Shaping a nanobody against a bacterial MXAN-0049 immunity protein

A glutamate sits on a helix of our target, a bacterial Immunity MXAN-0049 domain-containing protein, and side chains from different loops of a nanobody converge on it. We follow that nanobody through a series of swaps, each design made from the current lead and compared with it. Every structure and binding outcome here is a computed prediction, and nothing has been measured.

Target sequence: MNFYLIGSLEGFNDLRFPNVEDWQNCMGHAEGLLKQWNPPEMEYIWKKSNRHKHFDLSQFCNPLLTISDKALSILENILIKNGEILDIKSPKGFYFFHCTNIIDALIEKESDIVWLDKERGWVSCINKFVLDKNKIQEQTIFRLPNVNCRYTFYGEEFKNLVLKHHLQGIHFDRYETIIIK

Starting nanobody: EVQLVESGGGVVQPGGSLRLSCAASGFTISDKLMYWYRQAAGIERELIASIFSDDSTYYVDSVKGRFTISRDNSENTMYLQMNSLRAEDTGLYYCAKRPPNGYSPGLSLEERHYWGQGTLVTVSS

Predicted structure:
């Protein structure tokens, strides 16, 4: 089995929160966001560009995955098992997926972790992930625990659906090394 | 109150056609993601078609080229035109709408959407 981190491709007009604090308030919620969710008005990064393509998936608002109507129709069954779907007030035709499936799968001693503050558990980045196979072998999408919430892992079923249906906007070829043992 | 009422089901021979309707009340169907699902005996409801906020469409492989989803915003009604019907198309057909704001993980499909009561389509010789 394989798991992937995803990245956003250039050439698409992503959505952003007009107020960065609203985006920051979405971080770190293992219990989810839905109970207090007020669908936001998002804005396109490029207001007057005809060079940018329509995206179906965008990692720009990580830990929220922005998804189109098409992506939602195709992916809903695997997404809803692993998190929640949140509405966007405007523009129409987009939603967020927020993964709430937290699995403490990282084998820290074998991983290449760059710490900001190891005693407090503050991670700068992770260059090599060594993941515990027994914790993830039945998982399809999961997120690592920690306060920065940067790492959601997507399994082969998700990748295969994205490629089969030509869902635009993301790639699976991140630089980080992922080892499952 | 959100209500969806399907109609237009019936008995038809293989190769025949039917047009299903989904009359909506309590919300405006324009610019909404809407669905058609079907349920055969012994199987969970399956998505068969979606109409997107911009009126573009998605179909699962088993119905692509035979079924057409559309809507008439002035009548607040969604349609499913079914052509070249086969015995395996027999089942109960539902229209569906997502709840406002979103939905929680772990909800069953039946709990996840607003549904109509369904309309029965029987394809038999």
């Amino acid at each position: 089995m394989n798991f992937y981190l995803i990245g956003s491709l250039e050439g698409f007009n992503d959505l952003r929160f007009p107020n960065v604090e609203d985006w920051q308030n979405c971080m770190g919620h293992a219990e989810g966001l839905l109970k207090q969710w007020n669908p936001p008005e998002m804005e396109y990064i490029w207001k007057k560009s005809n060079r940018h393509k329509h995206f179906d998936l965008s990692q720009f608002c990580n830990p929220l995955l922005t998804i189109s109507d098409k992506a939602l129709s195709i992916l809903e069954n695997i997404l809803i098992k692993n998190g929640e779907i949140l509405d966007i007030k405007s523009p129409k035709g987009f939603y967020f997926f927020h993964c709430t499936n937290i699995i403490d799968a990282l084998i820290e001693k074998e991983s290449d972790i760059v710490w900001l503050d190891k005693e407090r558990g503050w991670v700068s980045c992770i260059n090599k992930f060594v993941l515990d196979k027994n914790k993830i072998q039945e998982q399809t999408i999961f997120r690592l625990p920690n306060v920065n919430c940067r790492y959601t892992f997507y399994g082969e079923e998700f990748k295969n659906l994205v490629l089969k249906h030509h869902l635009q906007g993301i790639h699976f070829d991140r630089y980080e090394t992922i080892i499952i043992k | 109150e959100v209500q969806l009422v399907e109609s237009g089901g019936g008995v038809v021979q293989p190769g025949g056609s039917l047009r299903l309707s989904c009359a909506a009340s309590g919300f405006t169907i324009s610019d909404k993601l809407m669905y058609w699902y079907r349920q055969a005996a012994g199987i969970e409801r399956e998505l068969i078609a979606s109409i997107f906020s911009d009126d573009s469409t998605y179909y699962v492989d088993s119905v692509k080229g035979r079924f057409t989803i559309s809507r008439d915003n002035s009548e607040n009604t969604m349609y499913l035109q079914m052509n070249s019907l086969r015995a395996e198309d027999t089942g109960l057909y539902y229209c569906a709408k997502r709840p406002p704001n979103g939905y929680s993980p772990g909800l069953s499909l039946e709990e996840r959407h607003y549904w109509g009561q369904g309309t029965l389509v029987t394809v038999s010789s």

Residues are numbered sequentially along each chain, not by an antibody scheme. The glutamate is the target's Glu76, met at the start by the binder's Tyr35, Tyr103 and Arg112. The binder's CDR1 and CDR2 loops lie mainly against the target helix that carries it, while CDR3 reaches across to the target's Ile85 and Asp87.

The first design swaps phenylalanine 52 to tyrosine and proline 105 to serine, and is predicted to weaken binding sharply. In the starting binder, Phe52 of CDR2 rests against the target's Asp69 and Lys70, and Pro105 of CDR3 against the target's Gly83 and Glu84. The variant cannot be placed reliably, so a crowded hydroxyl or a loosened loop is only a guess.

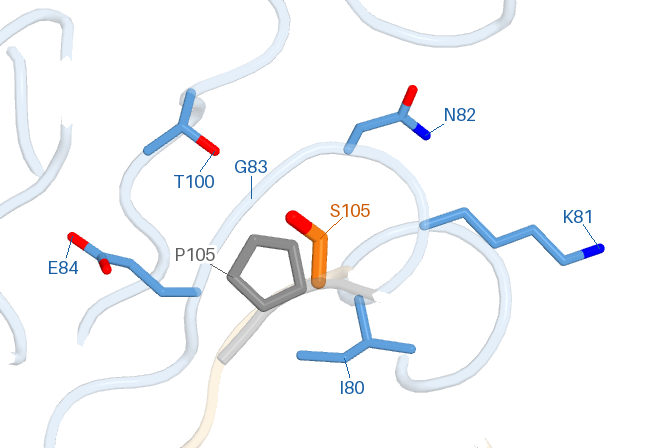
Proline 105 to serine, with the old side chain gray, the new one orange, and target residues including Gly83 and Glu84 blue. Throughout, dashed lines are the polar contacts of just the one model drawn; the description keeps to bonds found in a majority of the models.

Swapping phenylalanine 52 to isoleucine and serine 104 to asparagine is predicted to diminish binding greatly. No dependable complex emerges. The binder's Ser104 only grazes the target, so suspicion falls on trading a flat ring for a branched chain at 52, though the effects cannot be separated.

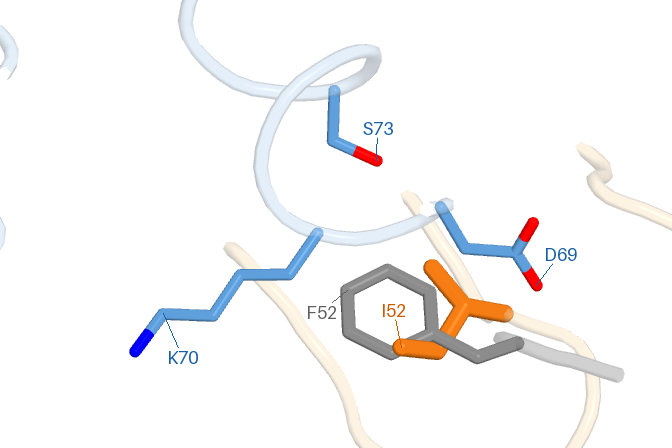
Phenylalanine 52 to isoleucine, beside the target's Asp69, Lys70 and Ser73.

Next come tyrosine 58 to glutamine, asparagine 101 to phenylalanine and serine 104 to isoleucine, together predicted to weaken binding severely. The lead's Tyr58, in CDR2, leans on the target's Ile74 and His165, while its Asn101 touches target Pro39 and makes backbone hydrogen bonds with target Asp87. Losing the ring at 58 may cost packing, but the variant's position is uncertain.

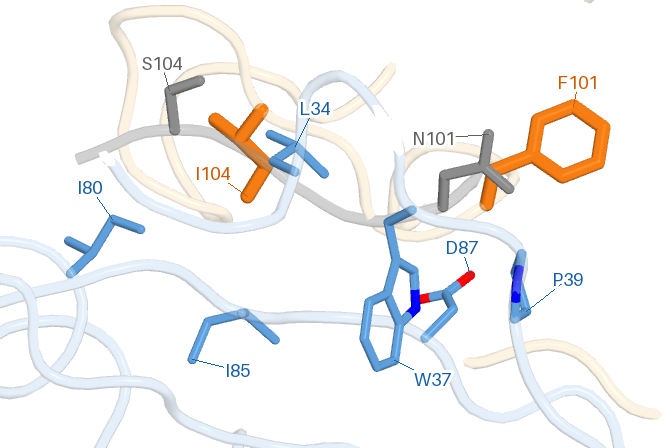
Asparagine 101 to phenylalanine and serine 104 to isoleucine, laid onto the earlier design's pose near the target's Pro39, Ile80 and Asp87.

With phenylalanine 52 to leucine, asparagine 101 to aspartate and proline 105 to leucine, binding is predicted to diminish steeply. There is no trustworthy structure to inspect. One plausible problem is that aspartate brings a negative charge toward the target's acidic Asp87.

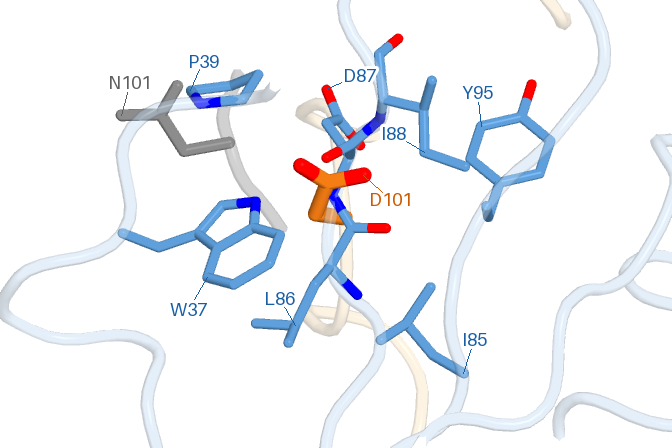
Asparagine 101 to aspartate, laid onto the earlier design's pose near the target's Pro39 and Asp87.

A design combining leucine 33 to tryptophan, tyrosine 58 to valine and asparagine 101 to histidine is predicted to weaken binding greatly. The binder's Leu33, in CDR1, nestles among the target's Asp69, Leu72 and Tyr95. Tryptophan may be too bulky there, although the model settles on no clear arrangement.

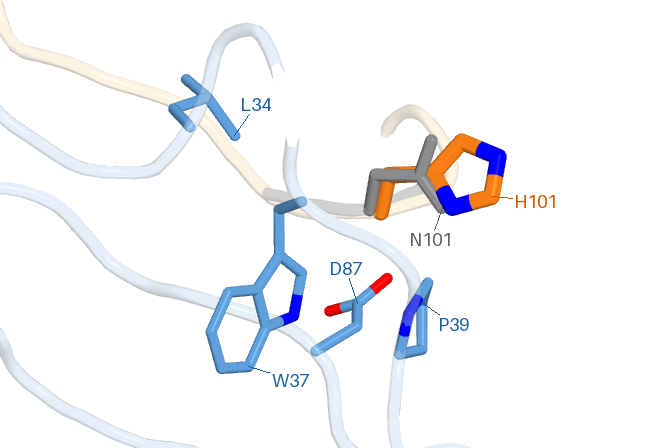
Asparagine 101 to histidine, near the target's Trp37, Pro39 and Asp87.

Changing asparagine 101 to methionine and tyrosine 103 to arginine is predicted to diminish binding sharply. The lead's Tyr103 hydrogen-bonds to the target's Glu76, lies against target Ile80 and Ile85, and pairs backbones with the latter. The variant's contacts are unresolved, but a flexible, charged arginine probably suits those greasy isoleucines poorly.

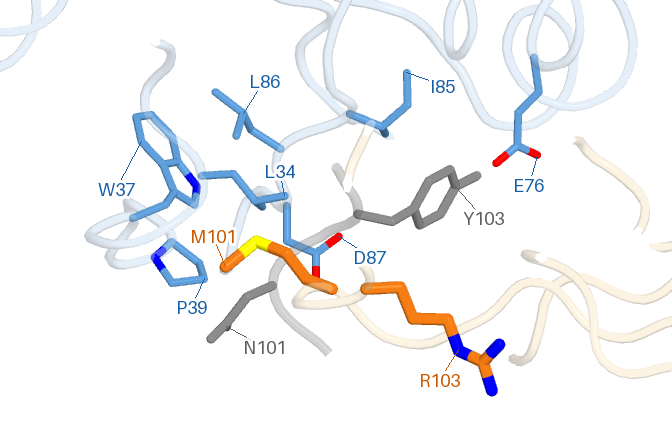
Asparagine 101 to methionine and tyrosine 103 to arginine, with the target's Glu76, Ile85 and Asp87.

Another design takes tyrosine 35 to tryptophan, asparagine 101 to lysine and tyrosine 103 to tryptophan. It is predicted to strengthen binding and becomes the current lead. The hydrogen bond from binder position 35 moves from the target's Glu76 to its Ser73. Lys101 keeps the backbone bonds to target Asp87 and reaches target Trp37, packing against it and bonding to its backbone. Trp103 gives up the bond to target Glu76 but touches target Leu72, which the binder's Arg98 releases. The binder's Ser53 also gains a bond to the backbone of target Gly93. No single swap can claim the credit.

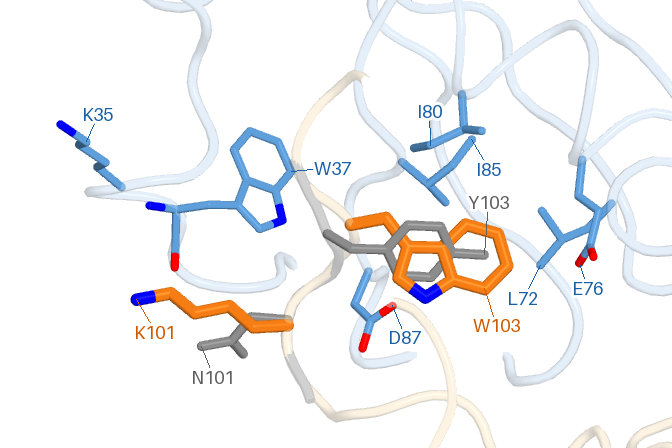
Tyrosine 103 to tryptophan and asparagine 101 to lysine, among the target's Trp37, Leu72, Glu76 and Asp87.

On its own, phenylalanine 52 to glutamine is predicted to weaken binding drastically. The nanobody no longer docks convincingly. Although the target's Asp69 and Lys70 have charged tips, their carbon stems may favor a broad nonpolar ring over a polar amide.

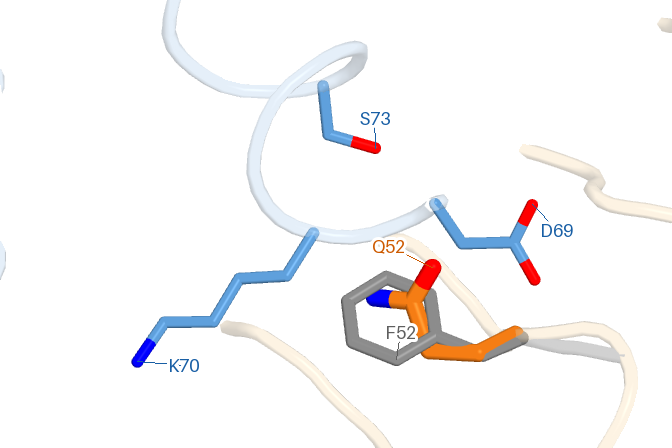
Phenylalanine 52 to glutamine, beside the target's Asp69, Lys70 and Ser73.

The single swap of leucine 33 to phenylalanine is predicted to diminish binding greatly, leaving no reliable placement. Both side chains are hydrophobic, so shape is the likelier issue: the space by the target's Leu72 and Tyr95 may not take a rigid ring. That also fits the earlier tryptophan design.

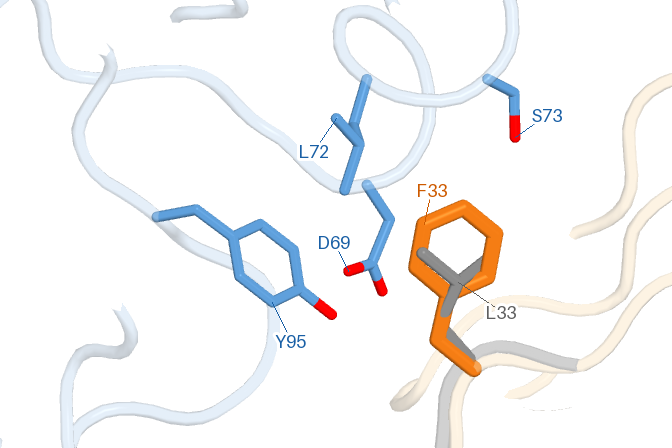
Leucine 33 to phenylalanine, among the target's Asp69, Leu72 and Tyr95.

Taking lysine 101 to glycine and tryptophan 103 to tyrosine is predicted to boost binding, and this design takes the lead with Trp35 retained. The restored Tyr103 recovers its hydrogen bond to the target's Glu76. Gly101 loses target Trp37 but keeps the bonds to target Asp87, which need no side chain on the binder. The binder's Ser53 slips off target Lys92. The recovered bond may outweigh these losses, or glycine may ease the loop's turn.

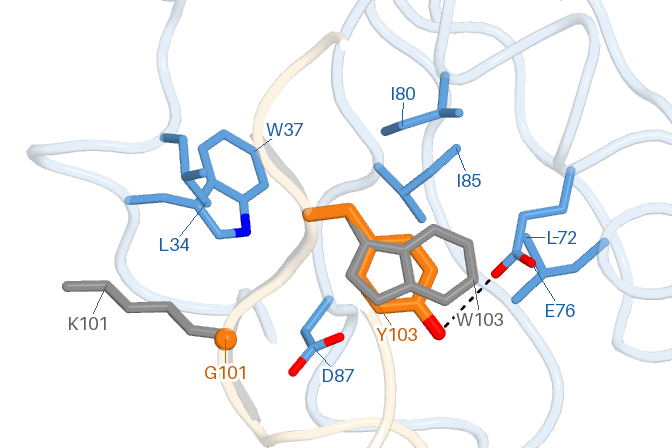
Tryptophan 103 to tyrosine and lysine 101 to glycine, with the target's Trp37, Glu76 and Asp87.

Tyrosine 103 to lysine, paired with proline 105 to threonine, is predicted to weaken binding. Lys103 abandons the target's Glu76, Ile80 and Ile85 and merely brushes its Leu34, while Thr105 hardly reaches target Gly83. A backbone bond from the binder's Gly106 to target Ile80 also goes. An opposite charge nearby evidently does not guarantee a salt bridge.

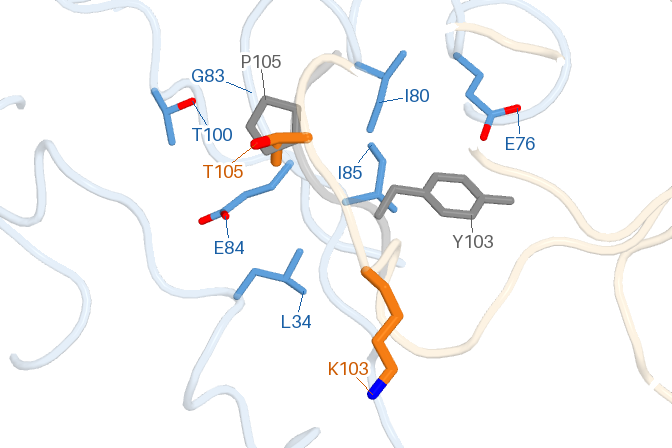
Proline 105 to threonine and tyrosine 103 to lysine, near the target's Leu34, Glu76, Gly83 and Ile85.

Serine 104 to glycine is predicted to strengthen binding and is carried forward. Either residue only skims the target around Leu34, Ile80 and Gly83. Relative to the previous lead, the binder's Tyr58 picks up contact with target His165, and its Gly106 loses the bond to target Ile80. These contacts explain little; glycine's backbone freedom may help CDR3 settle.

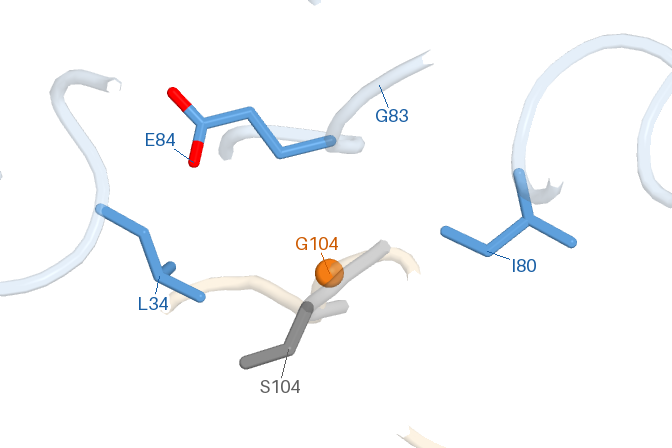
Serine 104 to glycine, near the target's Leu34, Ile80, Gly83 and Glu84.

Together, arginine 98 to leucine, glycine 102 to arginine and arginine 112 to leucine are predicted to diminish binding severely. In the lead, Arg98 forms a salt bridge with the target's Asp87, and Arg112 with the target's Glu76. Leucine can supply neither, and arginine at 102 may crowd the loop, but without a credible complex the blame cannot be divided.

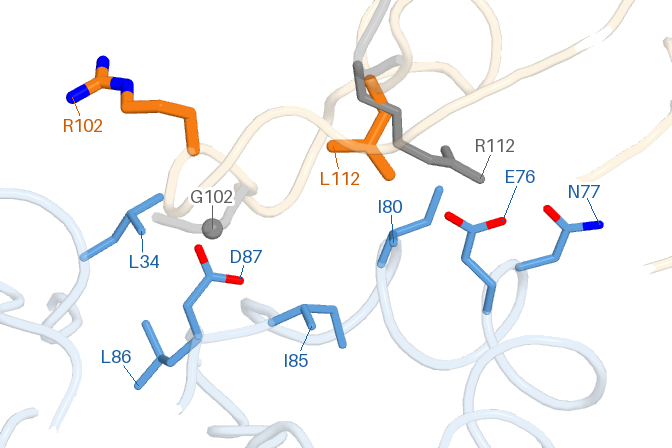
Glycine 102 to arginine and arginine 112 to leucine, with the target's Glu76, Asn77, Ile85 and Asp87.

Phenylalanine 52 to leucine, now alone, is predicted to weaken binding. Leucine still meets the target's Asp69 and Lys70, but the binder's neighboring Ser53 loses its bond to target Gly93. The smaller side chain may support CDR2 less well than the ring does.

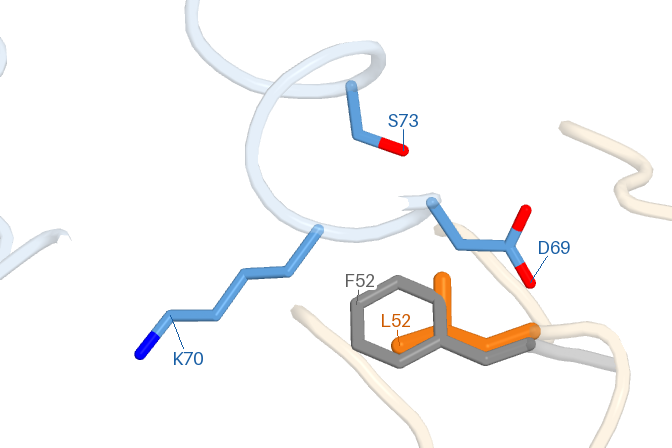
Phenylalanine 52 to leucine, beside the target's Asp69, Lys70 and Ser73.

When the swap is tyrosine 58 to isoleucine, binding is predicted to diminish sharply. Ile58 keeps the target's Ile74 and trades its His165 for Lys70. The binder's Phe52 gains target Ser73, but its framework Leu47 loses that residue, and its Leu33 parts from target Leu72 and Tyr95. Such widespread changes suggest that the tyrosine helps seat this whole face.

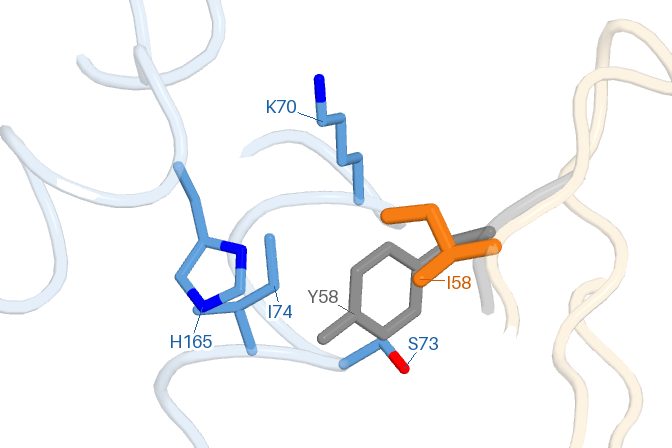
Tyrosine 58 to isoleucine, with the target's Lys70, Ser73, Ile74 and His165.

A design with phenylalanine 52 to methionine, arginine 98 to tyrosine and glycine 101 to aspartate is predicted to weaken binding greatly. Met52 keeps the ring's partners, though the binder's Ser53 lets go of target Gly93. Tyr98 still touches target Tyr95 but cannot form the salt bridge to target Asp87, just as Asp101 sets a negative charge beside that residue. The changes probably compound each other.

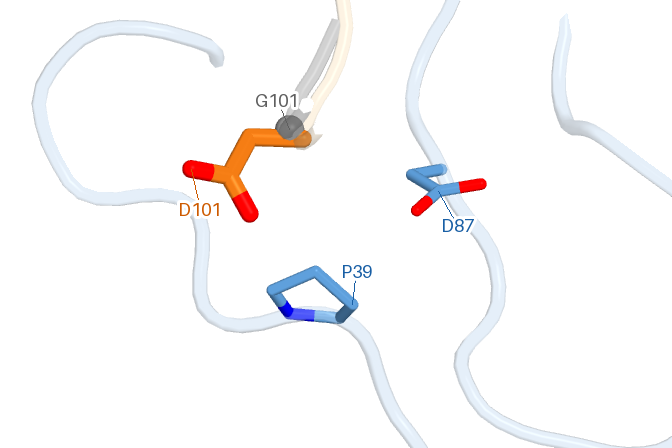
Glycine 101 to aspartate, near the target's Pro39 and Asp87.

Swapping tyrosine 103 to histidine is predicted to diminish binding. The backbone bond to the target's Ile85 survives, but the smaller ring loses the tyrosine's packing and its bond to target Glu76. The backbone pairing of binder Gly101 with target Asp87 also breaks, as does a bond from binder His113 to target Glu76, suggesting that tyrosine steadies the surrounding loop.

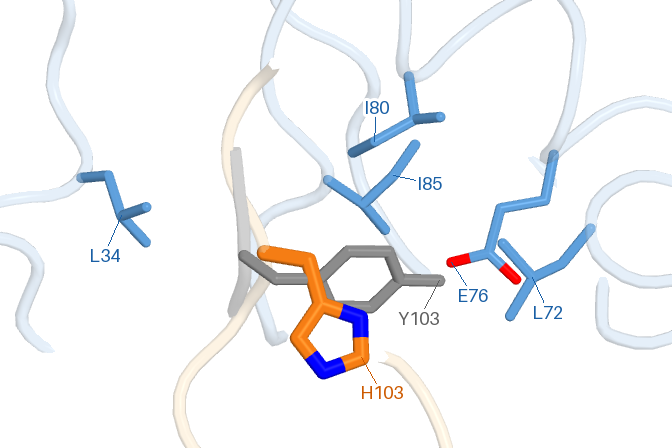
Tyrosine 103 to histidine, among the target's Glu76, Ile80 and Ile85.

Proline 100 to glutamate is predicted to boost binding, making it the current lead. The contacts do not explain why: proline scarcely touches the target's Asp87, glutamate puts a like charge near it, and the binder's Tyr58 loses target His165. Releasing proline's constraint on CDR3 is one possibility.

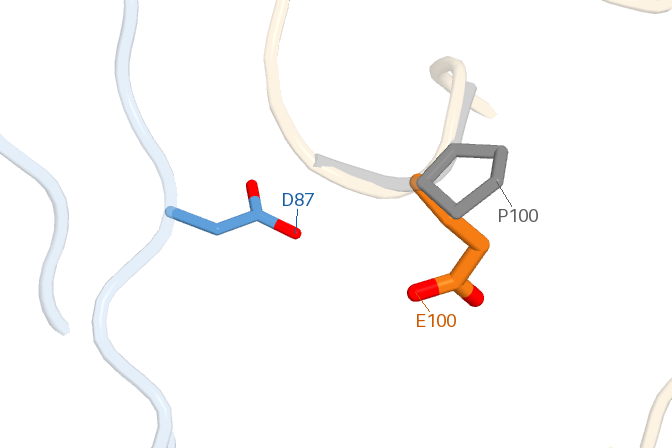
Proline 100 to glutamate, beside the target's Asp87.

That design is the best overall, and is predicted to strengthen binding greatly over the start. It carries tyrosine 35 to tryptophan, proline 100 to glutamate, asparagine 101 to glycine and serine 104 to glycine.

Final nanobody: EVQLVESGGGVVQPGGSLRLSCAASGFTISDKLMWWYRQAAGIERELIASIFSDDSTYYVDSVKGRFTISRDNSENTMYLQMNSLRAEDTGLYYCAKRPEGGYGPGLSLEERHYWGQGTLVTVSS

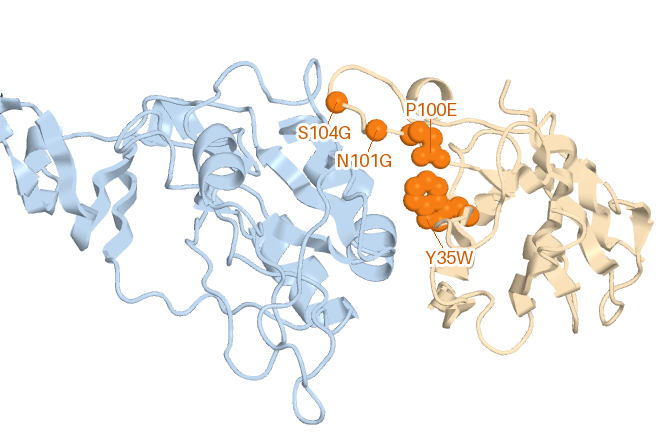
The whole final complex, with the target pale blue, the binder pale orange, and side chains that differ from the start as orange spheres.

Along the target's helix, the predictions favor closely fitted packing: leucine at binder position 33, phenylalanine at 52 and tyrosine at 58. The binder's Ser50 and Trp35 hydrogen-bond to target Ser73, and its Ser53 to target Asp69, though none of these is tested alone. In CDR3, they favor a tyrosine at 103 that spans the target's Glu76 and nearby isoleucines, and probably arginines at 98 and 112 facing the target's Asp87 and Glu76. Glycine suits binder position 104 and appears to suit 101, where the backbone does the bonding, while glutamate is preferred to proline at 100.

The predictions argue against putting a ring at binder position 33, removing the rings at 52 or 58, or placing histidine or a positively charged chain at 103. More tentatively, since these swaps come only in combinations, they also disfavor aspartate at 101, replacing Pro105, and giving up the arginines that answer the target's acids.